Mutations in a minibinder designed against shikimate kinase

A phenylalanine on one helix of shikimate kinase from Geovibrionaceae stood out at the binding site, where it met both helices of the 76-residue starting binder. All structures and binding outcomes here were computed, and none was measured experimentally.

Target sequence: MKNIYLIGFMGTGKSSVGRLLAEDLGASYVDTDQMVIEKTGREITNIFEEDSEEDFRRLETEVLSEVVDKENLVVSTGGGIVVTMGNLEAMRQTGFVVTLIADANTILERISSDETCRPLLEVEEPFEEIKRLLFERASFYINAHHIVDTSDITPREAADCILEKLKEYNG

Starting binder sequence: QRQRRRRRRRRRRRYYEDIYAALEAWARFLRAVQRVRERSDDDDDDADEIIQDKLREFKIRMRRLFASVERDLRRQ

In silico complex, binder last:
Amino acid sequence: MKNIYLIGFMGTGKSSVGRLLAEDLGASYVDTDQMVIEKTGREITNIFEEDSEEDFRRLETEVLSEVVDKENLVVSTGGGIVVTMGNLEAMRQTGFVVTLIADANTILERISSDETCRPLLEVEEPFEEIKRLLFERASFYINAHHIVDTSDITPREAADCILEKLKEYNG
Amino acid sequence: QRQRRRRRRRRRRRYYEDIYAALEAWARFLRAVQRVRERSDDDDDDADEIIQDKLREFKIRMRRLFASVERDLRRQ
Repeated sequence: MKNIYLIGFMGTGKSSVGRLLAEDLGASYVDTDQMVIEKTGREITNIFEEDSEEDFRRLETEVLSEVVDKENLVVSTGGGIVVTMGNLEAMRQTGFVVTLIADANTILERISSDETCRPLLEVEEPFEEIKRLLFERASFYINAHHIVDTSDITPREAADCILEKLKEYNG
Repeated sequence: QRQRRRRRRRRRRRYYEDIYAALEAWARFLRAVQRVRERSDDDDDDADEIIQDKLREFKIRMRRLFASVERDLRRQ
């Protein structure tokens, strides 16, 4: 079976929806950020602080290349994976790409409660990072096969929606 | 030292409000794209043009939303 790739801004529910999809399909669930952590033995925040975002993006692309060579995966991706040249196309060529969106309240509540997502709460970088993310990613996130709004539905309901669209995609 | 902490908290609060507005604009934009695609068949010329117009509107709105904050950051 072709892979399913979940893309989207942080706090949109990629991990919870992805795990449900993998269970429903009898597929393996992988998270590209977790794959980087396992590959390096380092947390994402430490890679950013000690090395650079560019170093993280290189590692991110390396783990994506491992994923696209496989099948029967549900892949939760880091929010920025789409900006590296070639990554979105590689995902589209090897599977079904779904963008998850959520309203501002939902995203901010999830970011506030998840310590690994809290870089947006640091004052020194948040404005430039948010501006860059929103401007850079707008054209990429519209280039998925499907967009799912997770704001007012449960992860179970979002997963069910994706399963129905996957049946249409597969024909 | 206490005054510096108050100024940092107020600046962070303004950025939080700006982030909230940016995320709202982002969500509204992508919902609008989704609605256009749900109405579209393989007759995509009009849909693609509408989607590009919405992307353009989103970028204009984002530029206006952050113009004064960007100016302040660049003057440092």

That phenylalanine was target F127. Each design introduced mutations into the best binder so far, called the parent, and was compared with it.

The L23H variant's predicted affinity for the target decreased sharply. In the parent, L23 of the binder's first helix lay against target F9, A104, I107 and L108. With histidine, the complex could not be placed reliably. A polar ring was probably a poor match for these nonpolar side chains. The parent was retained.

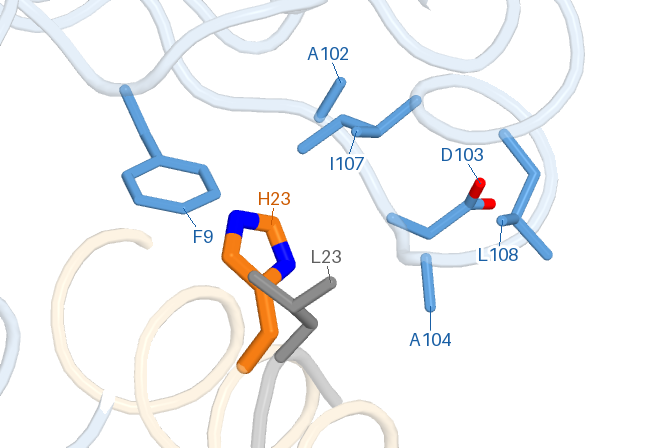
L23H beside target F9, A104, I107 and L108, with the old side chain in gray, the new one in orange and target residues in blue. These views use one predicted model apiece and draw its polar contacts as dashes; the text goes by what most predictions agree on, which may be fewer bonds.

R37H made no appreciable difference to predicted complex formation. Binder R37, further along the first helix, had hydrogen-bonded to the backbone of target I142 and A144, whereas the shorter histidine only grazed these residues and I147. New packing elsewhere, including binder L55 against target S139, may have compensated. The mutation was not kept.

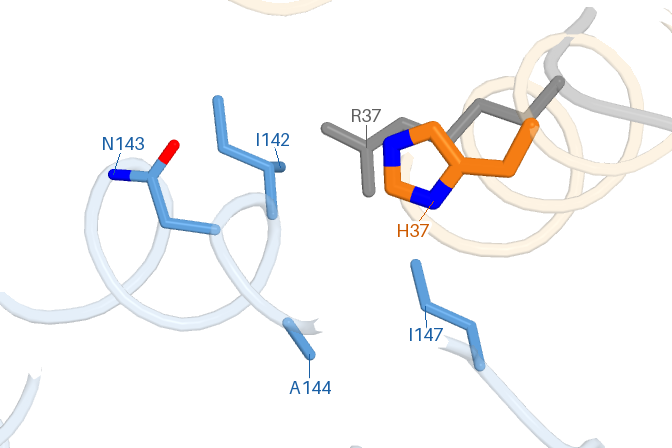
R37H near target I142, N143, A144 and I147.

The modelled interaction of the L23M variant was weaker than the parent's. Methionine preserved the nonpolar character of binder L23, but again no reliable arrangement of the complex emerged. Together with the histidine result, this suggested that the patch around target I107 and L108 suited the branched shape of leucine as well as its hydrophobicity. Leucine stayed.

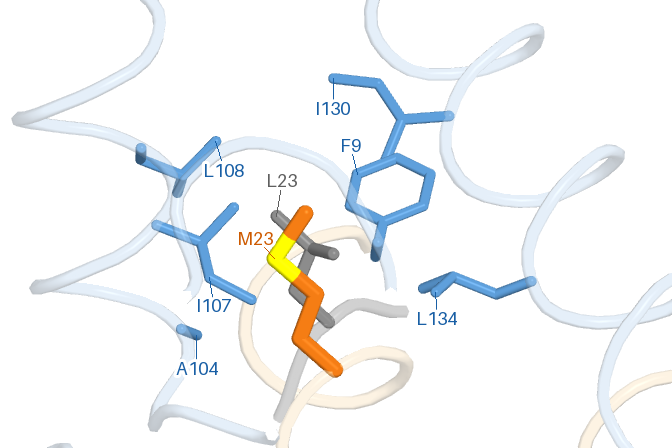
L23M among target F9, A104, I107, L108, I130 and L134.

With L30M, predicted binding rose. Binder L30, in the first helix, had packed only against target I101. Methionine kept that contact and extended to target Y141, I142 and I147, so its longer, flexible chain probably filled hydrophobic space beyond the reach of leucine. Nearby, binder R63 replaced M62 against target F135. This design became the parent.

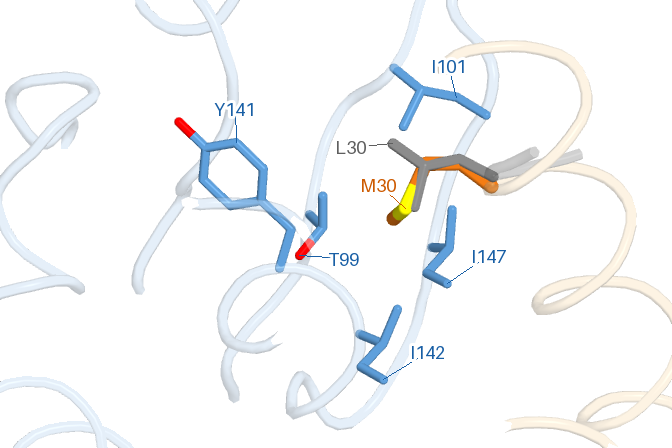
L30M with target T99, I101, Y141, I142 and I147.

Y20R left the binder about as strong in the prediction. Binder Y20, in the first helix, had rested on target A104, N105 and L108. Arginine retained the L108 contact and hydrogen-bonded to N105 but no longer packed against A104, apparently an even exchange. The parent was unchanged.

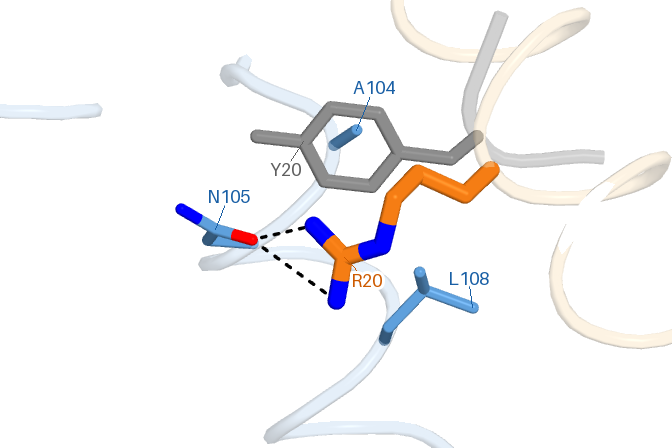
Y20R beside target A104, N105 and L108.

W26H was predicted to bind more tightly than the parent. The tryptophan, midway along the binder's first helix, had contacted target F9, I101, I107, L134 and Y141, and histidine retained only L134. Binder A22 gained contact with target K131, and binder M62 shifted from target L134 to F135. The smaller ring may have let the helices settle more favorably, although the contacts alone did not explain the gain. W26H was carried forward.

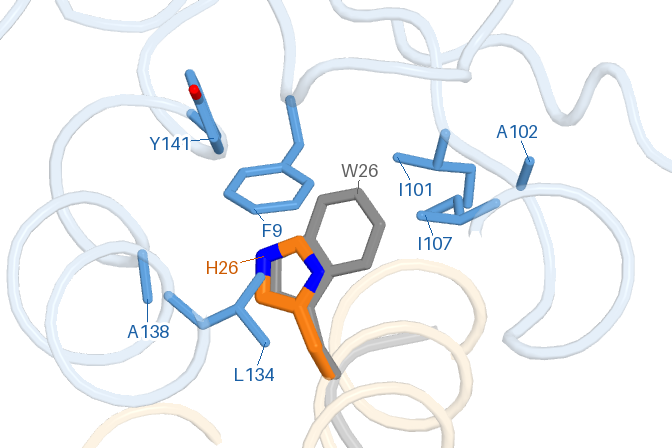
W26H with target F9, I101, I107, L134, A138 and Y141.

The I51F variant's computed affinity decreased greatly. Binder residue 51, in the second helix, made only marginal contact with target I142 as either isoleucine or phenylalanine. The contacts offered no explanation, though the larger ring may have disturbed the binder's own packing. The mutation was discarded.

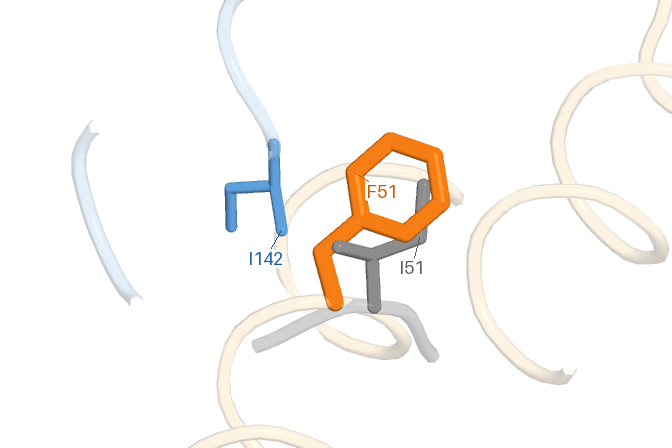
I51F near target I142.

R12H had no clear consequence for predicted complex formation. In this parent, binder residue 12 lay early in the first helix without any persistent target contact, and histidine made none either. Arginine was retained.

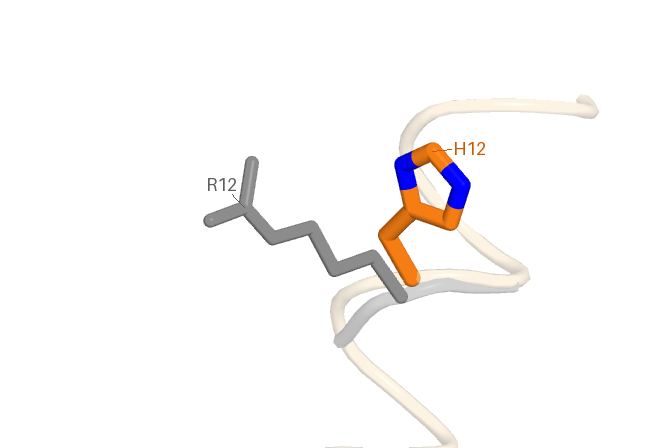
R12H, with no target residue close enough to be drawn.

The I19Y variant's predicted interaction lost strength against the parent. Binder I19, in the first helix, had packed against target F127, I130 and K131. Tyrosine lost K131 and reached target L108 and I111. Despite this wider reach, the bulky ring and its hydroxyl may have fitted poorly between the helices. The mutation was not adopted.

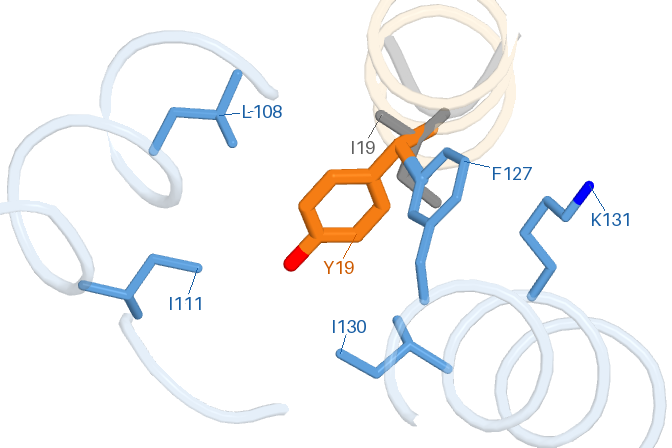
I19Y among target L108, I111, F127, I130 and K131.

When I19A and A27Q were introduced together, modelled binding rose. Alanine at binder position 19 touched only target F127. In the same helix, binder A27 had scarcely reached the target, whereas glutamine packed against target D103 and hydrogen-bonded to D149 and S151, a polar group well suited to an amide. Binder D18 also gained a salt bridge to target K131. Neither mutation was tested alone, so the gain belonged to the pair, and both entered the parent.

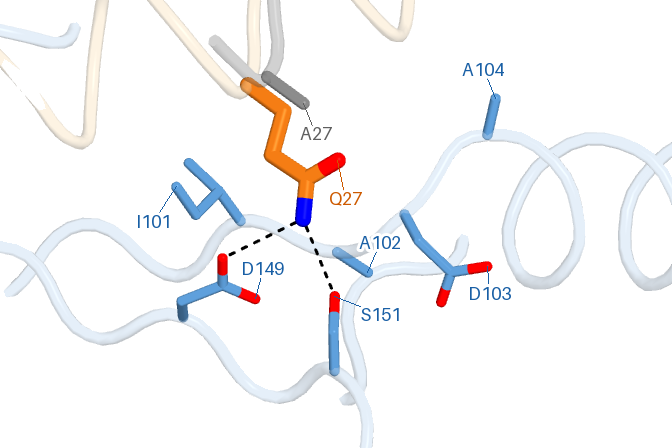
A27Q with target I101, A102, D103, A104, D149 and S151.

Y15S gave a binder of about equal predicted strength. Binder Y15, in the first helix, had lain across target E125, F127 and E128. Serine still touched F127 and formed a hydrogen bond to E128, which may have offset the loss of the ring. The parent was kept.

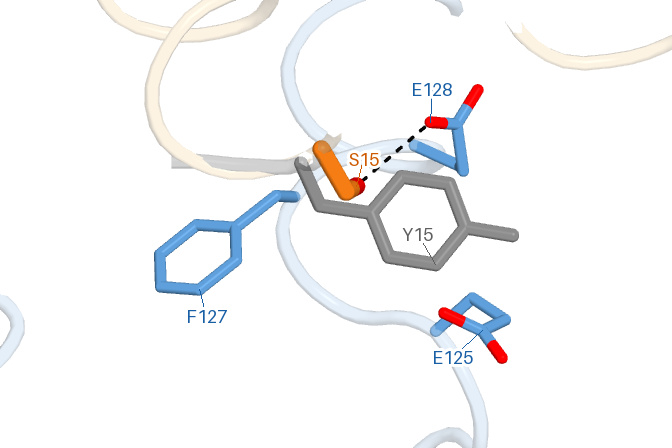
Y15S beside target E125, F127 and E128.

In the prediction, F58Y was essentially indistinguishable from the parent. Either ring at this position in the binder's second helix packed against target A138, and the added hydroxyl formed no hydrogen bond to the target. Phenylalanine remained.

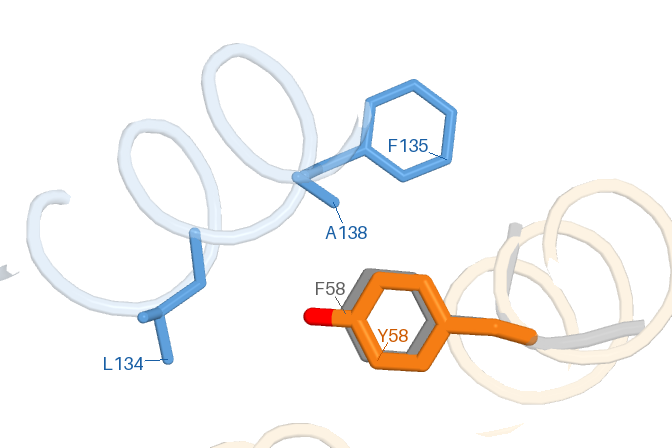
F58Y near target L134, F135 and A138.

The predicted affinity of the variant carrying D18N and R37K increased. In the binder's first helix, N18 replaced the salt bridge to target K131 with a hydrogen bond and still packed against it. Binder K37 preserved the backbone hydrogen bonds to target I142 and A144 and added packing against I147, as suits a flexible chain with a charged tip. Binder Y20 also gained a hydrogen bond to target N105. The separate contributions were not resolved, and both mutations were carried forward.

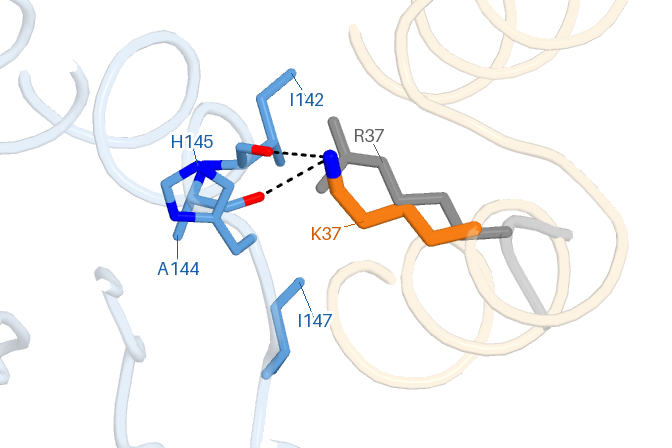
R37K with target I142, A144, H145 and I147.

Combining R12H with F58W caused a large loss in predicted complex formation. In this parent, binder R12 formed a salt bridge with target E125, which histidine lost while still touching target F127. Binder W58 spread from target A138 onto L134 and F135, while binder M30 lost contact with target T99 and binder Q34 lost a hydrogen bond to target H146. The tryptophan may have displaced the binder, but R12H had been neutral only when that salt bridge was absent, so either mutation could have contributed. Neither was kept.

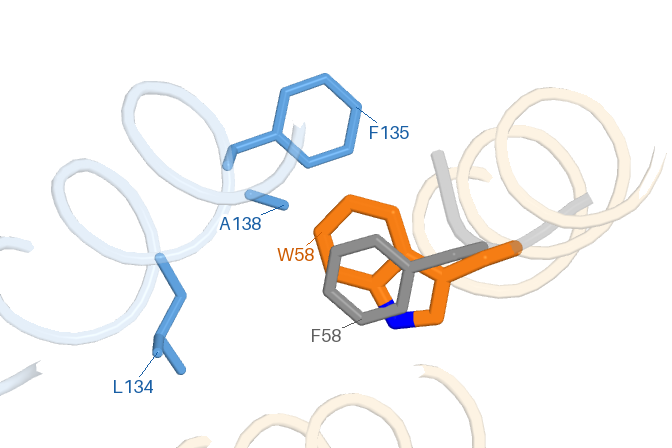
F58W beside target L134, F135 and A138.

With Y15S and F66Q together, the modelled interaction was weaker than the parent's. Binder S15 hydrogen-bonded to target E128 but gave up the tyrosine's packing. Binder F66, in the second helix, had covered target K131, R132 and F135, whereas glutamine only brushed K131. Binder N18 also lost its hydrogen bond to K131. Because Y15S alone had been neutral in an earlier parent, removal of the F66 ring was the likelier cause, though it was not isolated. The parent was retained.

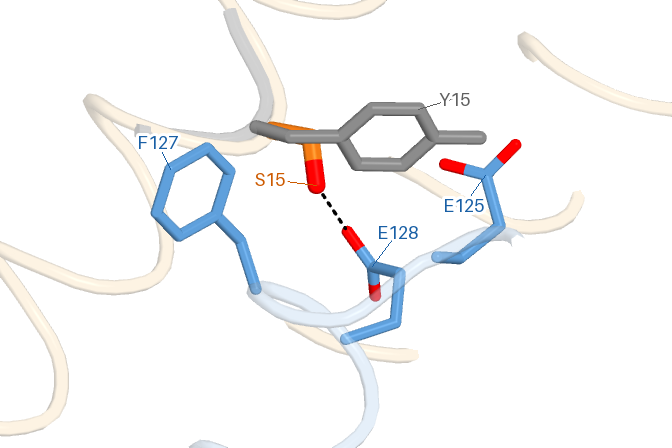
Y15S with target E125, F127 and E128.

The best design overall carried D18N, I19A, W26H, A27Q, L30M and R37K. Its predicted binding was far better than that of the starting binder, and its interface was modelled with confidence.

Final binder sequence: QRQRRRRRRRRRRRYYENAYAALEAHQRFMRAVQRVKERSDDDDDDADEIIQDKLREFKIRMRRLFASVERDLRRQ

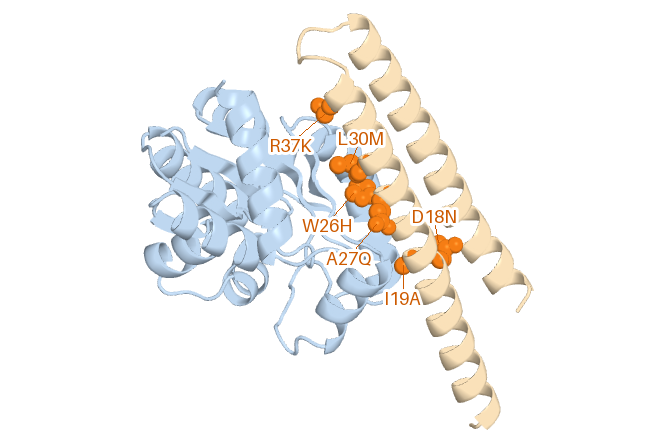
The whole final complex, with the target in pale blue, the binder in pale orange and side chains that differ from the start as orange spheres.

The predictions favored a hydrophobic center on the binder's first helix, with leucine at position 23 against target A104, I107 and L108, and methionine at position 30 reaching target I101, Y141, I142 and I147. Histidine was preferred to tryptophan at binder position 26, beside target L134. Around this center, paired mutations favored alanine at 19 with glutamine at 27, the latter bonding to target D149 and S151, and asparagine at 18 with lysine at 37, the latter meeting the target backbone at I142 and A144. On the second helix, the results supported phenylalanine or tyrosine at 58 against target A138 and, less directly, an aromatic ring at 66 over target K131, R132 and F135.

Binder positions 15 and 20 tolerated single polar replacements that added a hydrogen bond. The predictions argued against histidine or methionine at 23, tyrosine at 19 and phenylalanine at 51, and against the pairs R12H with F58W and Y15S with F66Q. Overall, they favored side chains sized to the local surface, and a wider spread of contacts did not by itself improve predicted binding.